# A minibinder against *Schizosaccharomyces pombe* ribonuclease H

The target was the RNase H type-1 domain of *Schizosaccharomyces pombe* ribonuclease H.

Target sequence: CSDRQVVYADGSSLRNGKKGAVAGCGVFFGNDDPRNISVPLAGEEQTNNRAELQAIILALENTSGDLTIRSDSNYSIKSLTTWLPKWKKNDFKTSNSQPVKNLDLINRASDLMSDRNVSLEYVKGHSTDYGNQQADMLARRGAS

Starting binder sequence: MELTDEDIEVIARMLEDESPEAARRFRELAERVRRSGEGVTDADLAAIRRILRRAGYSDAEVEKILAALDEGLLYQLADPGQREARRRFLRSLR

In silico complex, binder last:
């Protein structure tokens, strides 16, 4: 396929790290695209990192075929590319023997990617990239 | 290893309780890196090590911090809900 779909995923949280924190997920496909996603983060643990991972999962679940996902989350990209193989070799524990967090979401995303050609591309946070700005707005809307 | 402004922000969050001046310097560095658009240069890497040294970490302790960043541990510890674990990690280095 010569036309590769590009989507932007972003997570956002309100009062992150405080009592009552809420997070949201945004996936931007294009202006006025009915596939655009703005939802609250499901579950009890309301952190920015979980929202970032969940946004990637939503992009994967709502697309098929070859895909580029752009994210400003170095955490999410490294979790799914660089760190996961290292963690598998170490029984999913860090070097100081603490359990790796967010494995439920990390494993879900990895499974969704395993039979597809998916590229994860970093886009700098607070950049002028229009797609990332739109995904951020969708994520913040989802958290409110 | 290619570092980003987000990596520098993670170091800042790791230090904010135990070394607030170092954390402030790291946030300033992250902002400069973000504005430059050129990523983390060799000069920036030297600055990262220098800030940690000024905060009282030996060369060996600095390398442990950077290794923890490279394996994802610092990102996990910098999570807002992990303040006590951050403190324990940093104190275990010294």
């Amino acid at each position: 396929c010569s036309d590769r779909q590009v989507v932007y995923a972003d997570g956002s949280s309100l009062r992150n790290g405080k009592k009552g924190a809420v997070a949201g997920c945004g996936v931007f496909f294009g202006n006025d695209d009915p596939r655009n996603i703005s939802v609250p983060l499901a579950g009890e643990e309301q952190t920015n990192n979980r929202a970032e991972l969940q946004a990637i999962i939503l992009a994967l679940e709502n697309t098929s075929g070859d895909l580029t996902i752009r994210s400003d989350s170095n955490y999410s990209i490294k979790s799914l590319t660089t760190w996961l193989p290292k963690w598998k070799k170490n029984d999913f524990k860090t070097s100081n023997s603490q359990p790796v967090k967010n494995l439920d979401l990390i494993n879900r995303a990895s499974d969704l990617m395993s039979d597809r050609n998916v590229s994860l591309e970093y886009v700098k946070g607070h950049s002028t990239d229009y797609g990332n700005q739109q995904a951020d707005m969708l994520a913040r809307r989802g958290a409110s | 290893m290619e570092l980003t402004d987000e990596d520098i922000e993670v170091i800042a969050r790791m230090l904010e309780d135990e070394s607030p001046e170092a954390a402030r310097r790291f946030r300033e560095l992250a902002e400069r890196v973000r504005r430059s658009g050129e990523g983390v240069t060799d000069a920036d890497l030297a600055a990262i090590r220098r800030i940690l040294r000024r905060a009282g970490y030996s060369d060996a302790e600095v390398e442990k911090i950077l290794a923890a960043l490279d394996e994802g541990l610092l990102y996990q510890l910098a999570d807002p809900g992990q303040r006590e674990a951050r403190r324990r990690f940093l104190r275990s280095l010294r």

All structures and binding outcomes described here were predicted by computation, not measured.

## Binder helices 4 and 5 and their surroundings

The first mutant was E71M+Q76E. Binder E71 had hydrogen-bonded to target S95 and, through its own backbone, to W87, while binder Q76 had bonded to the backbone of target P99 and K101. The pair was predicted to make little difference to binding and was not kept. The binder shifted, with M71 lying against target K86, N90, T94 and S95 and E76 bonding to target N49. These contacts may have offset the lost hydrogen bonds.

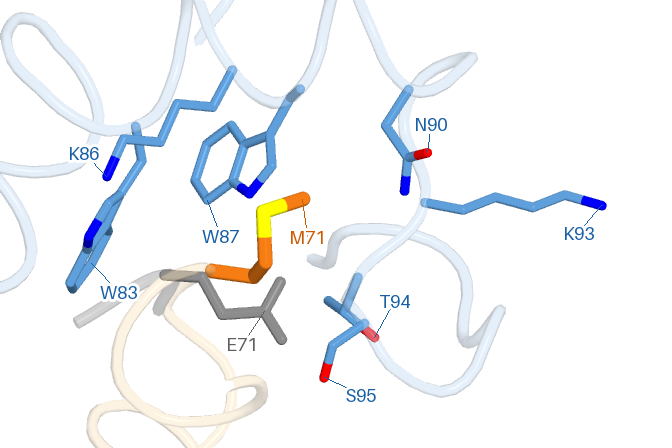
E71M near target K86, W87, T94 and S95, with the old side chain gray, the new one orange and target residues blue. Throughout, dashed lines are the polar contacts of just the one model drawn; only those that persist from model to model count as bonds in the text.

E71S+L73Y changed the same glutamate together with binder L73, which had rested on target T94 and N96. It yielded a binder modelled as equivalent to the starting design. Serine retained the bonds to target S95 and tyrosine also reached target Q98, suggesting that both could fill the original roles.

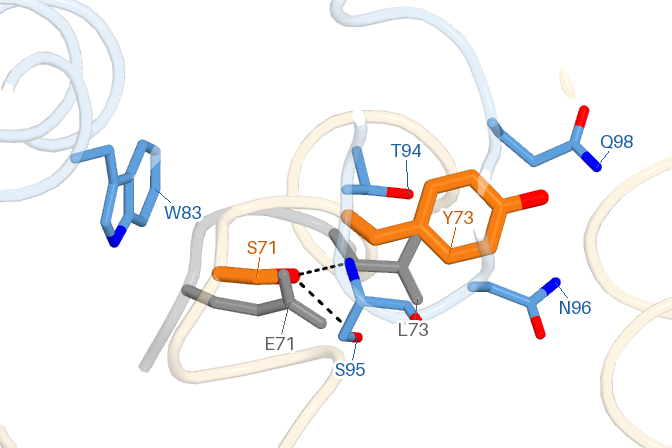
E71S+L73Y beside target T94, S95, N96 and Q98.

R83E reversed a charge in binder helix 6, at a position with no steady target contact. Carrying it, the binder was expected to bind much as before. The glutamate also stayed clear of the target, which probably explains the indifference.

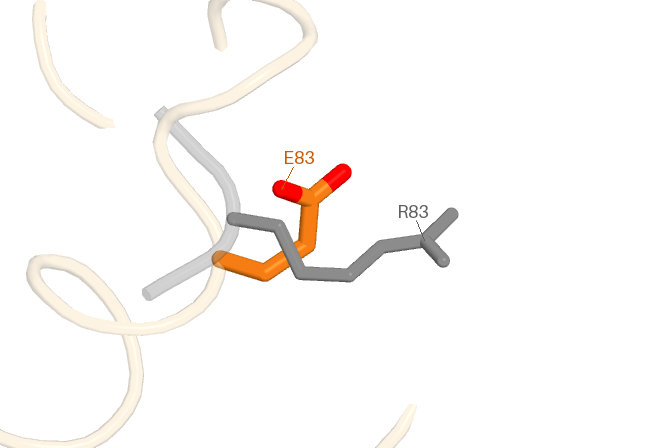
R83E, with no target residue near enough to draw.

R34Y+E71L replaced binder R34, whose backbone had bonded to target K124, and E71, the partner of target S95. With both swaps in place, predicted binding was weaker. Y34 added a bond to the backbone of target H126, whereas L71 lost the bonds to target S95. The methionine mutant had lost those too without a net penalty, so the contacts did not settle the cause.

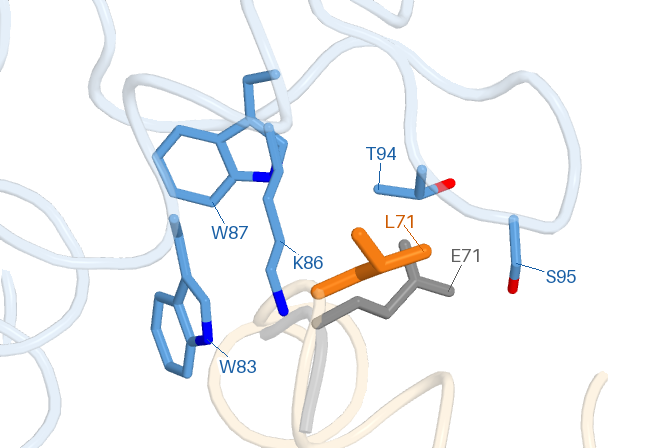
E71L among target K86, W87, T94 and S95.

E71D+P80Q shortened the acid facing target S95 and replaced binder P80, a loop residue lying against target N16 and G17. Computed binding improved, and this mutant became the best design so far. D71 kept the S95 bonds and also touched target T94. Q80 bonded to target S13 and the N48 backbone, and neighbouring binder D79 gained bonds to target T47 and N49. The loop's new polar contacts plausibly helped, although neither swap was tested alone.

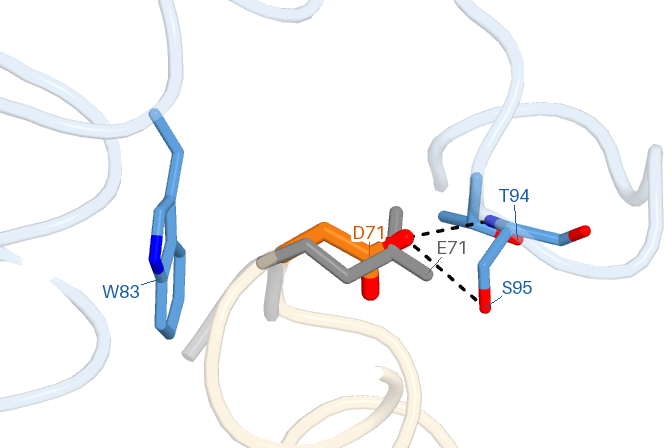
E71D beside target W83, T94 and S95.

E63A+R86A removed charges from binder helices 4 and 6, neither in steady contact with the target. The prediction was essentially unchanged, and the swaps were dropped. Neither alanine engaged the target, as might be expected outside the interface. Binder Q80 exchanged its bond to target S13 for one to E45.

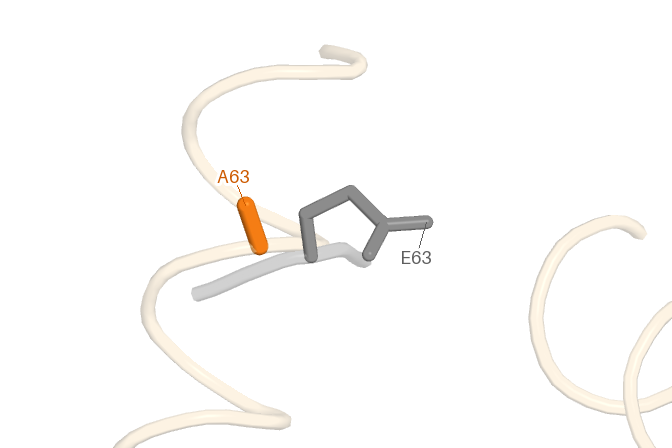
E63A, with no target residue within drawing distance.

## The binder's N-terminus and other sites around the interface

E6Q neutralised a residue in binder helix 1 that had touched and hydrogen-bonded to target N74. The swap was a predicted gain for binding and was carried forward. Q6 lay against target N74 and Y122 and bonded to the latter. A neutral amide may suit this site because it can donate hydrogen bonds and costs less to shield from water than a carboxylate.

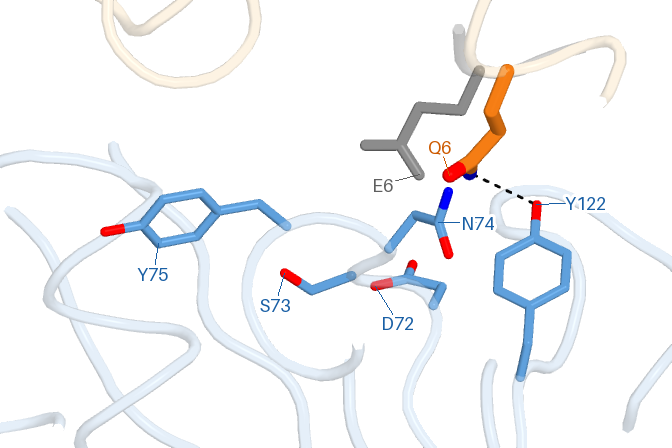
E6Q near target D72, N74 and Y122.

Q82M+R83P replaced binder Q82, a loop residue bonded to target K101, and its non-contacting neighbour. It yielded a binder computed to match the best design so far and was not retained. Neither new residue held a target contact. The K101 bond was perhaps dispensable, or was balanced by new contacts at the binder's N-terminus.

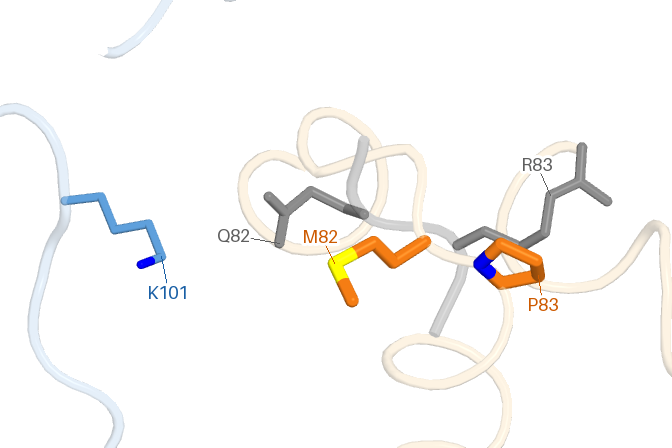
Q82M+R83P with target K101.

T4V+L45V altered binder T4, which had only grazed target N74 from the N-terminal loop, and L45, a helix 3 residue with no steady contact. Carrying both, the binder was predicted to be far stronger and became the best design so far. V4 settled against target N74 and Y122, and adjacent binder D5 gained bonds to Y122 and the target G125 backbone. Binder Q6 lost its bond to Y122, and binder D7 its salt bridge to target K78. Replacing a hydroxyl with a methyl probably favoured packing on the aromatic ring, although an indirect effect of V45, which made no steady contact, could not be excluded.

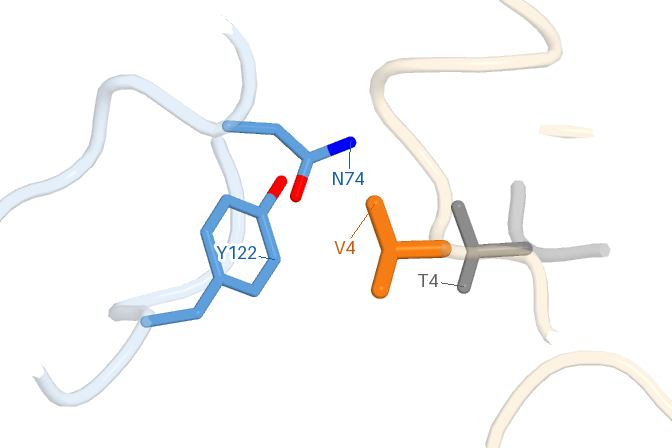
T4V beside target N74 and Y122.

V4T+D71S changed the valine on target N74 and Y122 and the aspartate on target T94 and S95. With these in place, modelled binding was far worse. T4 bonded to N74 but left Y122, and binder D5 lost its hold on target Y122 and G125. Because S71 preserved the aspartate's contacts, the disturbed N-terminus was the likelier cause.

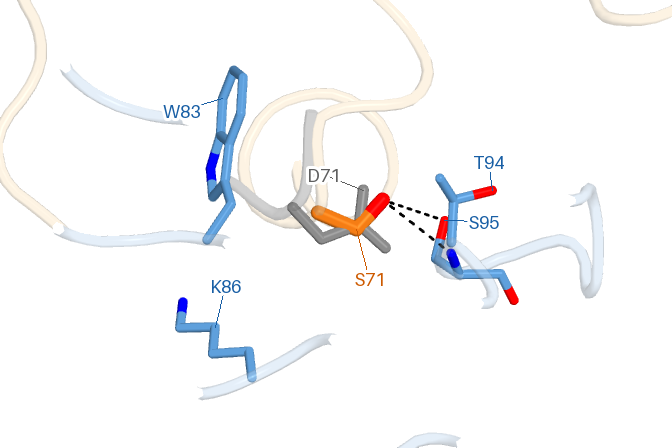
D71S near target W83, K86, T94 and S95.

V4I+Y75W enlarged the same valine and binder Y75, a helix 5 residue that had bonded to target N74 and nestled against target Y75 and W83. Predicted binding worsened. Both new side chains reached target K78, but I4 left target Y122, W75 lacked the N74 bond, and binder D5 again lost its Y122 and G125 contacts. Extra bulk at either position may have displaced the N-terminus.

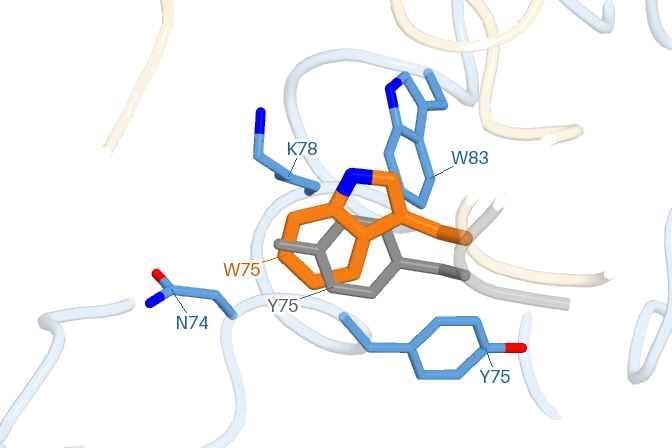
Binder Y75W among target N74, Y75, K78 and W83.

E38D shortened a binder loop residue that had no steady target contact. The computed result was about even, and the swap was not kept. D38 likewise stayed off the target, so side-chain length probably mattered little there.

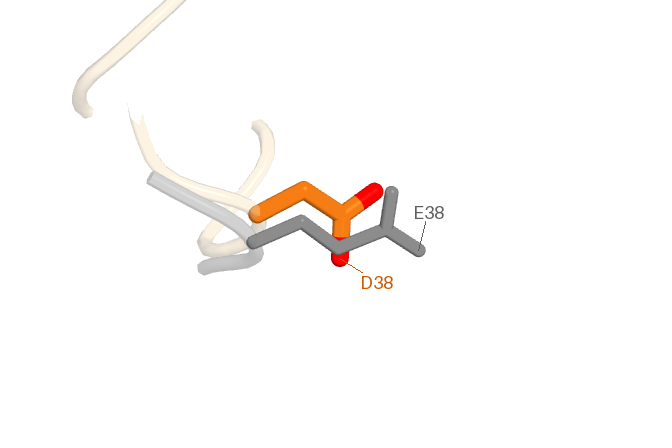
E38D, with no target residue close enough to show.

## Binder helix 2, helices 4 and 5, and adjoining loops

R34S+Y75W paired the swap of the tyrosine facing target N74 with one at binder R34, which by then lay along target K124, G125 and H126. The pair was a large predicted loss for binding. S34 made only a bond to K124, W75 again touched target K78 without bonding to N74, and binder V4 lost its packing. The drop exceeded that of the other tryptophan mutant, hinting that the arginine's reach mattered, though its effect was not isolated.

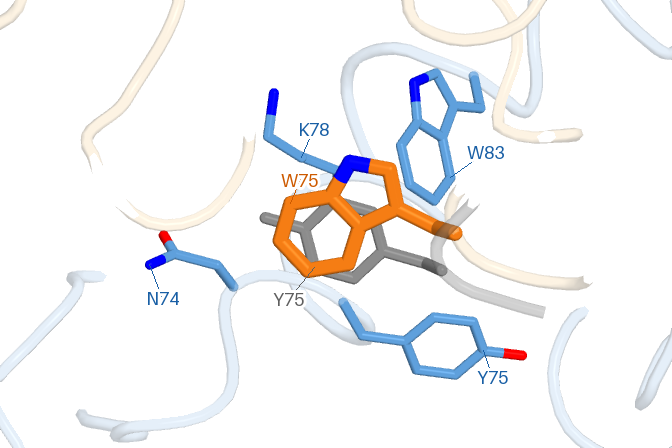
Binder Y75W with target N74, Y75, K78 and W83.

D71S+L73E changed binder D71, bonded to target S95, and binder L73, then resting on target T94 and Q98. It yielded a looser binder in the prediction. E73 bonded to target S95 and N96, while S71 merely brushed target W83 and W87. Serine had kept the S95 bonds in earlier mutants, so the glutamate may have taken over that partner while giving up the leucine's packing.

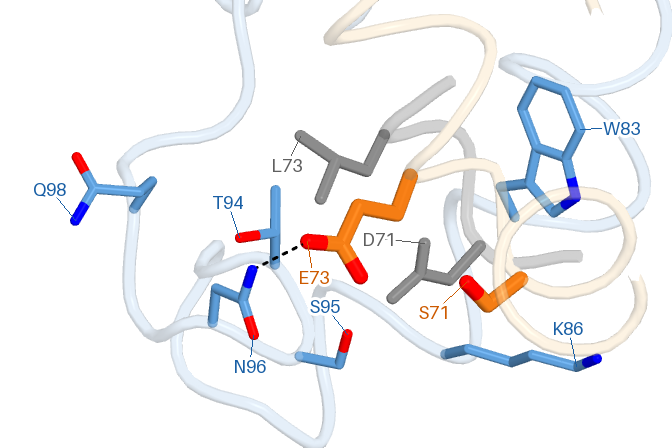
D71S+L73E near target W83, T94, S95, N96 and Q98.

G37D+Q80P replaced binder G37, in marginal contact with target K124, and binder Q80, bonded to target S13 and N48. The computed outcome was an impairment. D37 made no steady contact, P80 touched only target N16, and binder D79 lost its packing on target N49. Proline's lack of a hydrogen-bonding side chain was a plausible cause, although replacing glycine could also have strained the other loop.

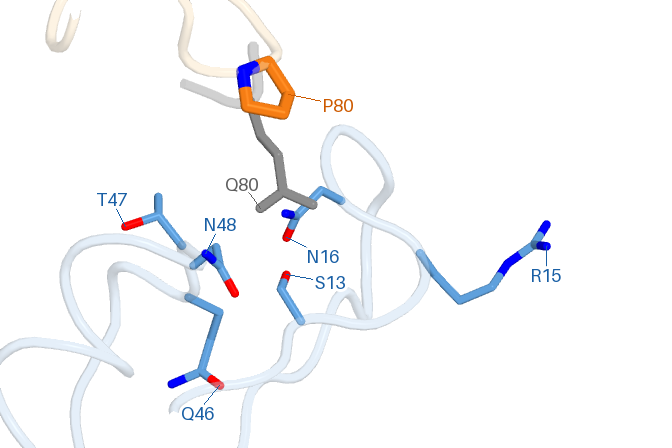
Q80P near target S13, N16, T47 and N48.

## The whole interface

The best design overall carried T4V+E6Q+L45V+E71D+P80Q. It was predicted to bind far better than the starting design, with a confidently modelled interface.

Final binder sequence: MELVDQDIEVIARMLEDESPEAARRFRELAERVRRSGEGVTDADVAAIRRILRRAGYSDAEVEKILAALDDGLLYQLADQGQREARRRFLRSLR

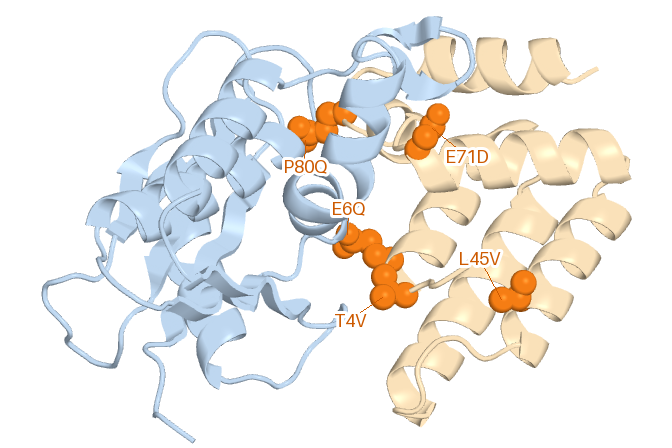
The final complex, with the target pale blue, the binder pale orange and side chains that differ from the start as orange spheres.

At target N74 and Y122, the predictions favoured a compact nonpolar valine at binder position 4 and a neutral amide at 6, with binder D5 placed to reach target Y122 and G125. They also favoured aspartate at binder 71, against target T94 and S95, together with glutamine at 80, near target S13 and N48. The best design kept the long binder R34 along target K124 to H126, acidic D70 at target K86, nonpolar L73 on target T94, aromatic Y75 against target N74, Y75 and W83, and the Q76 amide at the target P99 and K101 backbone.

The predictions argued against threonine or isoleucine at binder position 4, serine or tyrosine at 34, aspartate at 37, leucine at 71, glutamate at 73, tryptophan at 75 and proline at 80, although each caution rests on paired swaps. Mutants confined to positions away from the target left predicted binding about the same.